The target is a carboxypeptidase regulatory-like domain-containing protein.

Target sequence: METPEKPADTASVSGKVTLNGSPVTSGQVGLYSVDYGTLIQGDLDKKGEFTIADPVAPGDYQVFFIGTKGMPDKYISETSSDYIVTVKDEANQLTIDIKS

Starting minibinder: RVRVQMMGNNGEKNVRDRFDVDVDELSEETVLEIAEEVVERLMDRFGDADNLDDYDYEYTYRFRKGFVPVSIEGRNRKTGEIDYYFFAVLKLLN

Here is the predicted structure of the unmutated complex.
């Protein structure tokens, strides 16, 4: 696969994270682009919601977590995560539902 | 040359940083050397550099095409709990 040229950071991203249907209310969510080699992150609030403060380049991002409790091991390290979300060139409201 | 983007959490604060290393390849040896520098820099960003030797650091990484994601857990030697969660992406620049 050829590495795509990175587009401008024109998207906004927010979302909600659940684990087995329950909000994940502490720690960080990380979004990592294998295509761009970039890392962006957001804090999880009391509702399990996050907002990425900076504009985001559209593309595919691997999802992983840092500082969360009860999260399956494959999602607490980018090395093992296979959960991918797509950021579109618009305002994105992501629903990230993790099952253990 | 390798570009490093990194982030960390110590249970209270989130930190992030970036640096470049003058290394021409990513091997198991160079990845671990860079990962140790990640630990040092993030511990400094937390203001916890004096505690660096109080933890055992566990490294997990996987070689990908042109980059290496590295996860690091800092386990407190006294309590056995993981107090630090670090993540870095080491990207080979040509």
């Amino acid at each position: 696969m050829e590495t795509p040229e990175k587009p401008a950071d024109t998207a906004s991203v927010s979302g909600k994270v659940t684990l087995n249907g329950s909000p994940v209310t502490s720690g960080q969510v990380g979004l990592y682009s294998v295509d761009y080699g970039t890392l962006i992150q957001g804090d999880l609030d009391k509702k399990g919601e996050f907002t990425i403060a900076d504009p985001v380049a559209p593309g595919d991002y691997q999802v992983f977590f840092i500082g969360t409790k009860g999260m399956p091991d494959k999602y607490i390290s980018e090395t093992s995560s296979d959960y991918i979300v797509t950021v579109k060139d618009e305002a994105n409201q992501l629903t990230i539902d993790i099952k253990s | 040359r390798v570009r490093v983007q990194m982030m960390g959490n110590n249970g209270e604060k989130n930190v992030r940083d970036r640096f470049d290393v003058d290394v021409d390849e990513l091997s198991e040896e160079t990845v671990l050397e860079i990962a140790e520098e990640v630990v040092e820099r993030l511990m400094d960003r937390f203001g916890d550099a004096d505690n660096l030797d109080d933890y055992d650091y566990e490294y997990t990484y996987r070689f990908r095409k042109g980059f290496v994601p590295v996860s690091i857990e800092g386990r407190n030697r006294k309590t056995g709990e993981i107090d630090y969660y670090f993540f870095a992406v080491l990207k080979l620049l040509n």

All structures and binding outcomes here are computed predictions, with nothing measured in an assay.

## Step 1: M7N, Y61H, R62K, F67L

Engineered into the starting design, M7N, Y61H, R62K and F67L loosen predicted binding. All four lie on the binder's strands. Neither the start nor this variant settles convincingly on the target, so there are no reliable contacts to explain the loss.

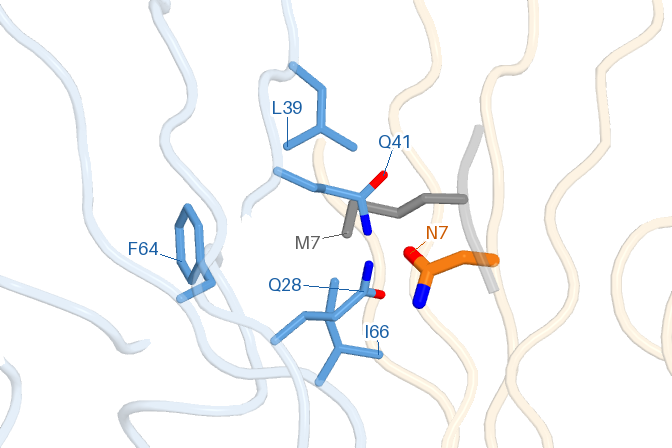
M7N beside target Q28, L39, Q41, F64 and I66, with the old side chain gray, the new one orange and target residues blue. The close-ups each come from a single predicted structure, whose polar contacts are dashed; the text follows the consensus of the predictions, so the two can differ.

## Step 2: R62F, F87Y

With R62F and F87Y, predicted binding is essentially unaffected. Strand 3 trades a charge for an aromatic ring and strand 5 gains a hydroxyl, but the docking stays uncertain, and we keep the start.

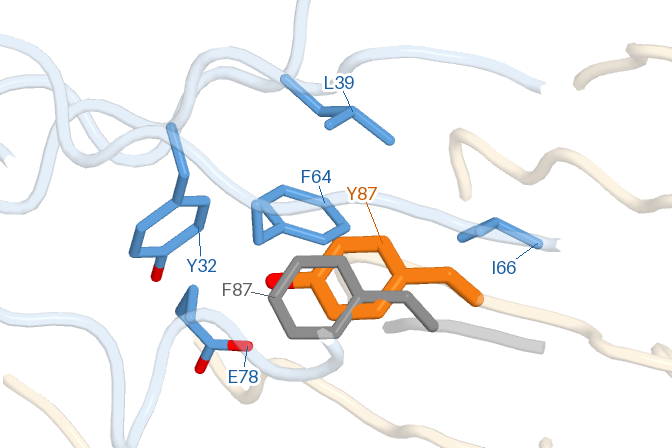
F87Y near target Y32, L39, F64, I66 and E78.

## Step 3: N14F, F87M

For the N14F, F87M variant, we'd expect weaker binding than the start's. A polar amide on strand 2 turns hydrophobic, and the ring at binder position 87 becomes a flexible chain. No trustworthy interface emerges.

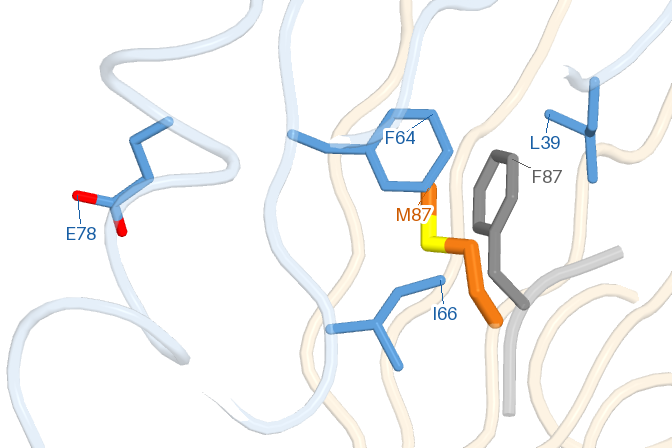
F87M with target L39, F64, I66 and E78.

## Step 4: N9Q, Y61S, F87R

Built into the start, N9Q, Y61S and F87R weaken modelled binding. Exchanging two aromatic strand residues for polar ones could cost packing, though without a settled complex that is conjecture.

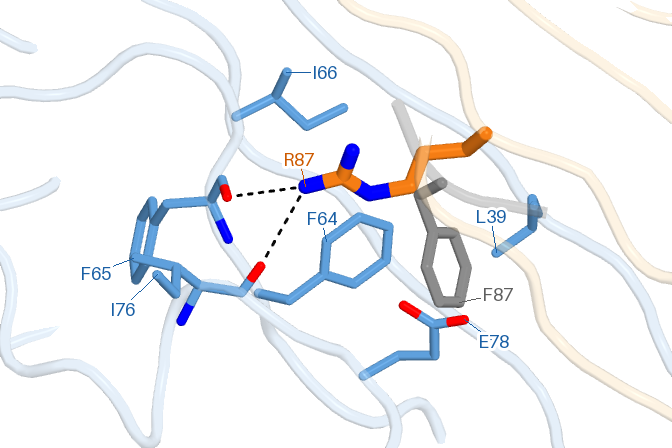
F87R among target L39, F64, I66 and E78.

## Step 5: Q5W, M7R, R62Y

With Q5W, M7R and R62Y, predicted binding suffers. Strand 1 takes on bulk and a positive charge while strand 3 loses a charge, and the binder's placement remains doubtful.

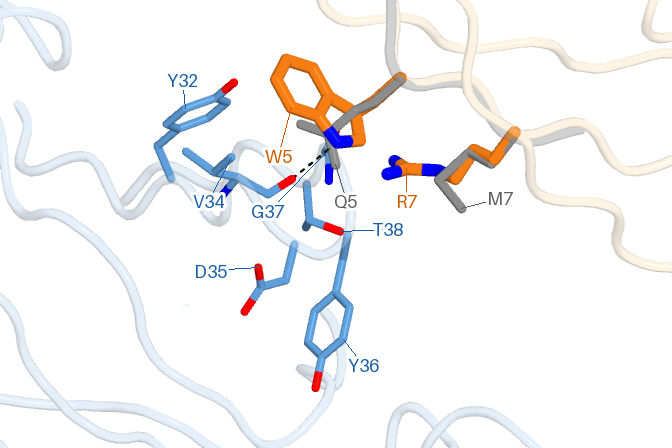
M7R and Q5W near target Y32 and V34 to T38, with the old binder laid onto the new pose.

## Step 6: G8N, F67M

For G8N with F67M, we'd expect binding to fall below the start's. Strand 1 loses a glycine and strand 4 a ring, but the complex is too poorly defined to say which matters.

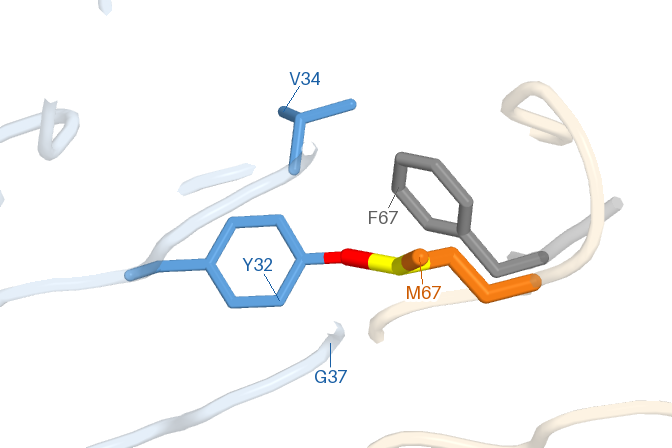
F67M beside target Y32, V34 and G37.

## Step 7: P69K, V70H, Y85H, F87D

Introduced together, P69K, V70H, Y85H and F87D loosen computed binding. They make strands 4 and 5 considerably more polar, again with no dependable docking to interpret.

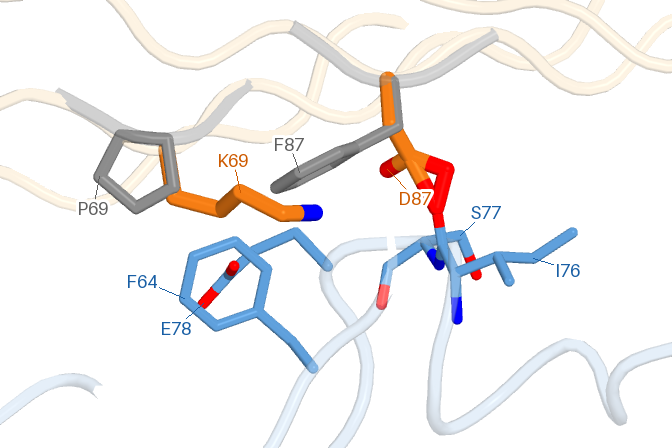
F87D and P69K near target F64, I76, S77 and E78, with the old binder superposed on the new pose.

## Step 8: M7Q, G8V, V89A

With M7Q, G8V and V89A, modelled binding declines. Binder positions 7 and 89 lose hydrophobic surface and position 8 gains a branched side chain. The contacts remain unreadable, and the start is still the best design so far.

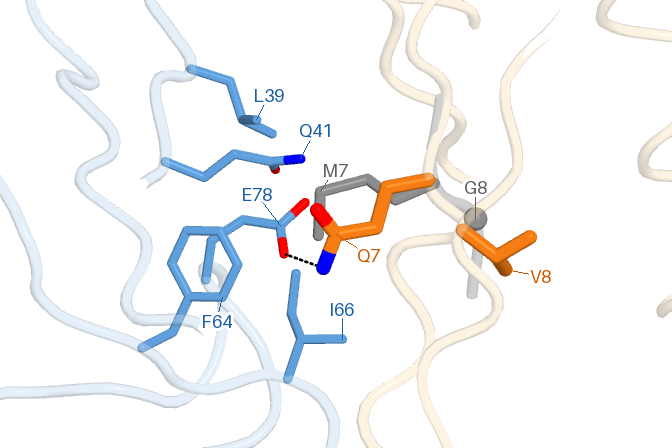
M7Q and G8V near target L39, Q41, F64 and I66, with the old binder laid onto the new pose.

## Step 9: F67H, Y85E, N94R

For the F67H, Y85E, N94R variant, we'd expect far stronger binding than the start's. Where the start has no defined site, this binder docks convincingly against the target's strands. H67, on strand 4, hydrogen-bonds to target Y32 and rests against Y32, V34 and G37. Histidine plausibly suits this spot because it keeps a flat ring while adding nitrogens that can pair with a tyrosine hydroxyl.

On strand 5, E85 hydrogen-bonds to the backbone of target G67, while the binder's terminal R94 makes no lasting contact. H67 and E85 look like the contributors, but neither is tested alone. All three mutations carry forward.

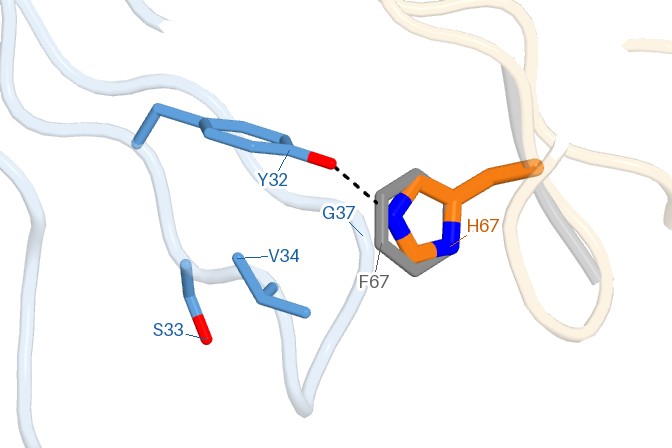
F67H with target Y32, S33, V34 and G37, the old binder superposed on the new pose.

## Step 10: G8V, R16N

Engineered into the best design so far, G8V and R16N sharply loosen predicted binding. Beforehand, the backbone of binder G8 hydrogen-bonds to target Q28, and binder R16 lies against target Q41 and forms a salt bridge with D43. Afterwards the docking is unreliable. Valine may crowd the close backbone approach that glycine allows, though the two mutations can't be separated here.

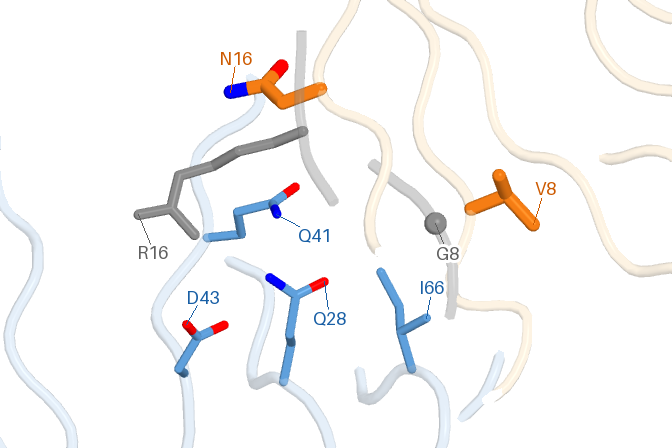
R16N and G8V near target Q28, Q41, D43 and I66.

## Step 11: R16S, K65R

With R16S and K65R, predicted binding improves, and both are kept. S16, on strand 2, gives up the salt bridge to target D43 but still touches Q41 and now hydrogen-bonds to it. Binder loop residue 65 has no persistent contact either way.

A short hydroxyl may suit the glutamine better than a long arginine does. The salt bridge is evidently dispensable, which shifts suspicion in step 10 toward G8V.

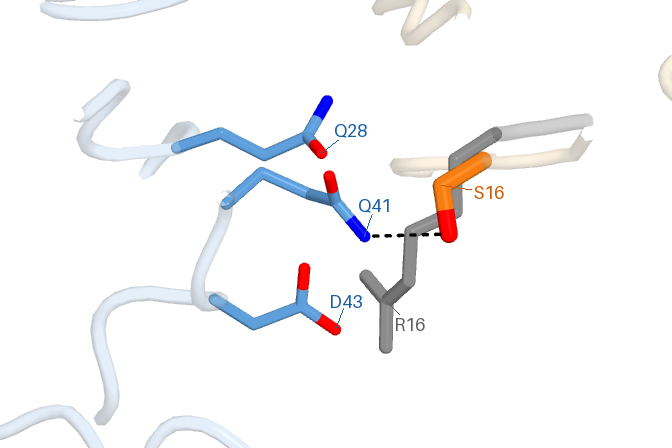
R16S beside target Q28, Q41 and D43.

## Step 12: D24N, R45K, F46L, E73T

For D24N, R45K, F46L and E73T together, we'd expect stronger binding than the step 11 design's, and all four carry forward. They lie in a loop, helix 1 and strand 4, and none engages the target steadily before or after.

Elsewhere, binder M7 gains packing against target G30 and binder E85 against target I66, while binder R62 leaves target T79. The sheet may be seating a little differently, but the contacts don't tell us which mutation is responsible.

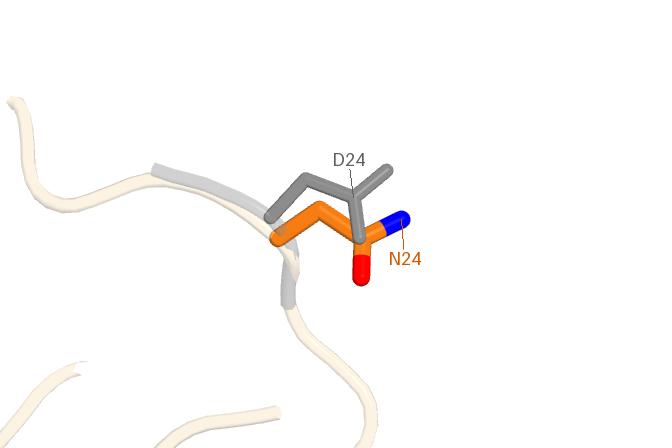
D24N, with no target residue close enough to draw.

## Step 13: M7L, V89Y

Added to the best design so far, M7L and V89Y greatly weaken modelled binding. On strand 1, M7 spreads across target Q28, G30, L39, Q41, F64 and I66; the shorter, branched leucine misses G30 and F64. On strand 5, Y89 keeps valine's contacts with target Y32, G37 and L39 and adds a hydrogen bond to the G37 backbone.

Binder F87 picks up target I66, but binder N9 loses it, and binder R64 lets go of target Y32 and V34. Lost reach at 7, extra bulk at 89, or both may outweigh the new bond.

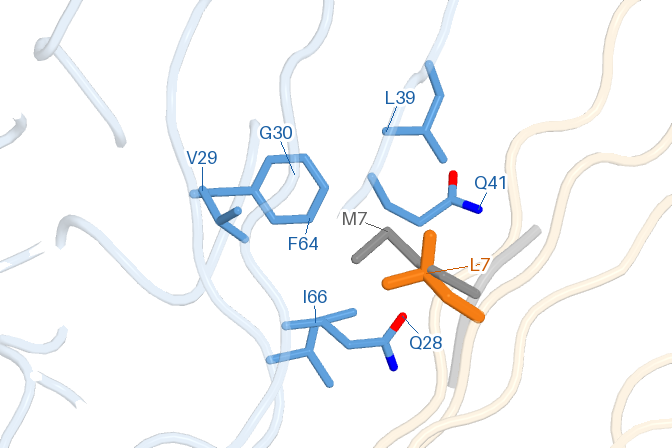
M7L among target Q28, G30, L39, Q41, F64 and I66.

## Step 14: M6L, G8N, R64I, K91Q

With M6L, G8N, R64I and K91Q, predicted binding suffers badly, and the binder no longer has a clear placement. Its loop residue R64 normally hydrogen-bonds to target Y32, leans on V34 and pairs with E78; isoleucine can supply neither polar interaction. The hydrogen bonds from binder G8 to target Q28 and from binder K91 to the target Y36 backbone are also at stake, whereas binder M6 only grazes target L39. The damage may well be shared.

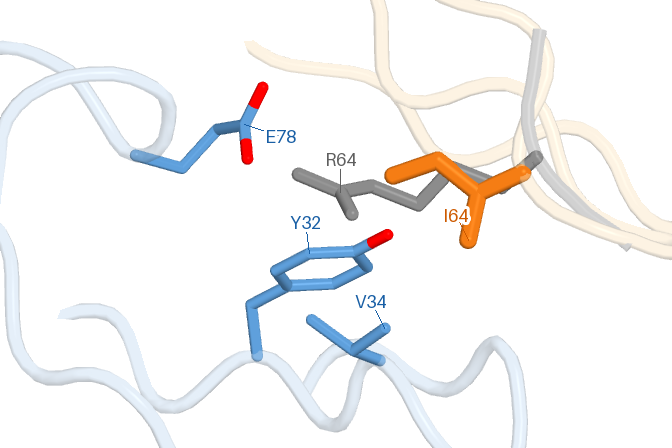
R64I near target Y32, V34 and E78, with the variant laid onto the earlier design's pose.

## Step 15: Q5T, N14H, P69L, K91T

For the Q5T, N14H, P69L, K91T variant, we'd expect far weaker binding than that of the best design so far. Binder Q5, N14 and K91 normally hydrogen-bond to the target backbone at L39, G27 and Y36 respectively. N14 also bonds to target D43, and binder P69 nestles against target Y32 and E78. The variant has no credible docking, perhaps because these bonds depend on side-chain length and geometry as well as polarity.

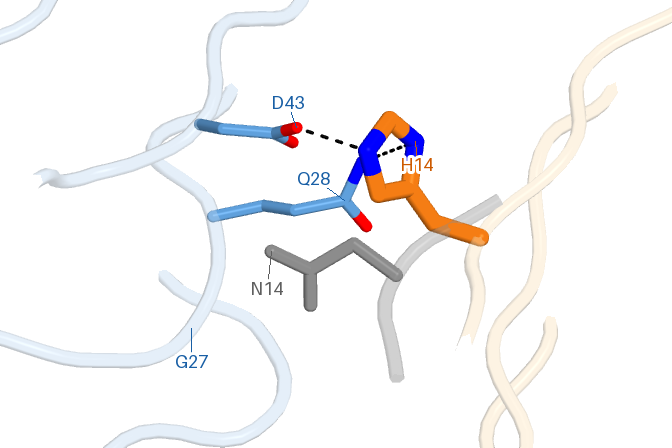
N14H beside target G27, Q28 and D43.

## Step 16: E12K, V68A, I82V

Engineered into the best design so far, E12K, V68A and I82V preserve predicted binding. These loop and strand 4 positions hold no steady contact in either form, which probably explains why even a charge reversal is tolerated. They are not kept.

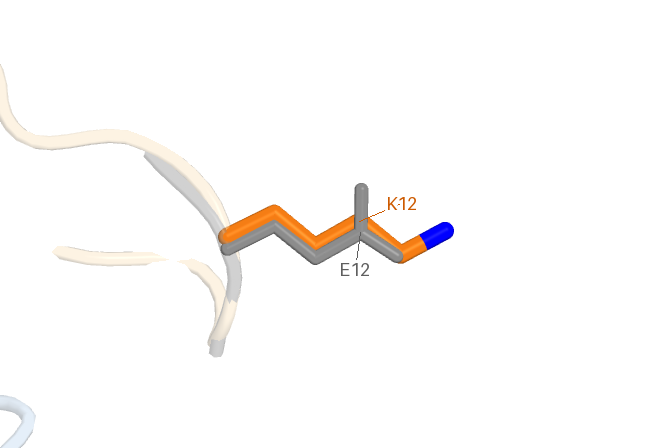
E12K, with no target residue near enough to show.

## Step 17: S16G, R64V, F87V, V89A

With S16G, R64V, F87V and V89A, computed binding suffers. Every side chain shrinks. Binder G16 loses the hydrogen bond to target Q41, and binder V64 only brushes target V34, giving up Y32 and E78. Binder V87 still meets target L39, F64 and E78, but binder A89 retains only target Y32.

The bond from binder G8 to target Q28 also goes. New contacts appear, including a salt bridge from binder R65 to target D35, but apparently don't compensate.

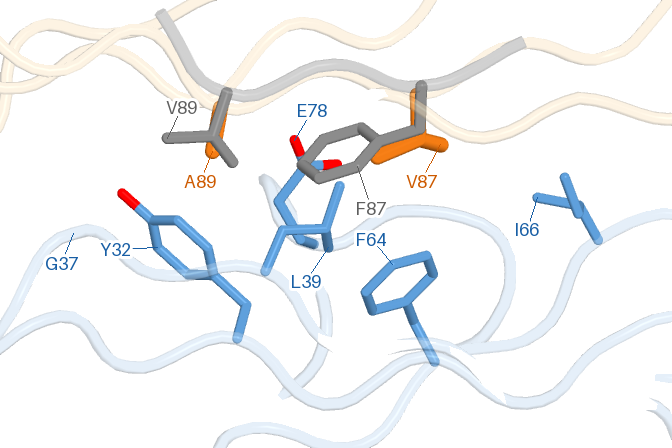
F87V and V89A with target Y32, G37, L39, F64 and E78.

## Step 18: V23A, E36R, D54E

For V23A, E36R and D54E, we'd expect binding on par with the best design so far. These loop and helix residues make no stable target contact before or after. Binder R62 regains target T79 without evident benefit, and the mutations are dropped.

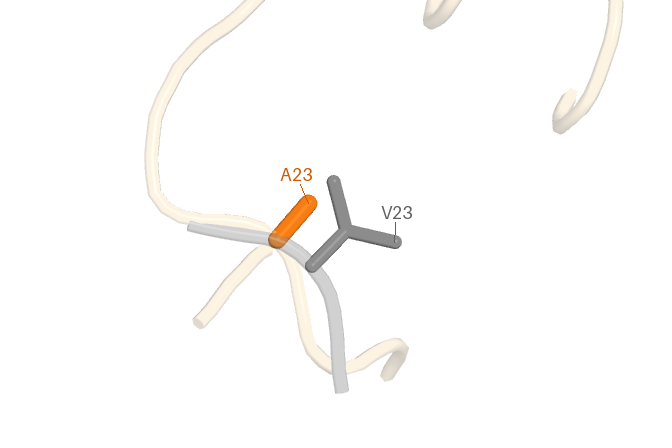
V23A, with no target residue within drawing range.

## What the target wants

The best design overall comes from step 12 and is predicted to bind far better than the start. It carries R16S, D24N, R45K, F46L, K65R, F67H, E73T, Y85E and N94R.

Final sequence: RVRVQMMGNNGEKNVSDRFDVDVNELSEETVLEIAEEVVERLMDKLGDADNLDDYDYEYTYRFRRGHVPVSITGRNRKTGEIDYEFFAVLKLLR

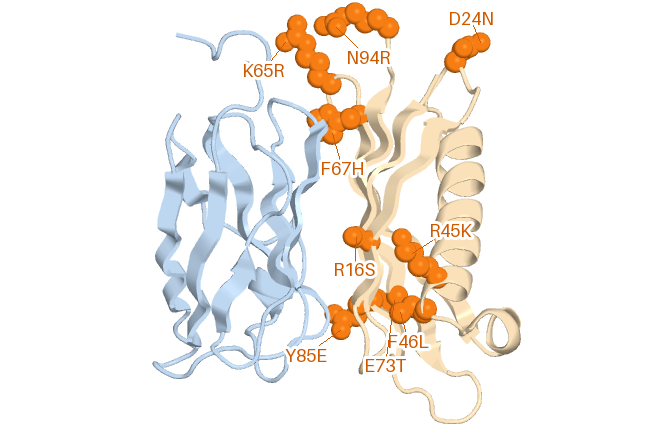
The final complex, target pale blue and binder pale orange, with side chains that differ from the start as orange spheres.

The predictions favor a binder sheet with a hydrophobic center: a long, flexible M7 and a nonpolar F87 over target L39 and F64, with compact V89 and P69 against target Y32.

Around that center, they favor closely fitted polar groups. Binder H67 and R64 hydrogen-bond to target Y32, and R64 also pairs with target E78. The binder's Q5 and N14 amides, acidic E85 and basic K91 go with hydrogen bonds to the target backbone. Small residues suit binder positions 8 and 16, with glycine by target Q28 and serine by target Q41.

Because the mutations come in groups, each preference is an inference. Still, the predictions argue against replacing binder M7 or G8, putting a charge at 87, making 89 much larger or smaller, or stripping the hydrogen-bonding residues from the rim.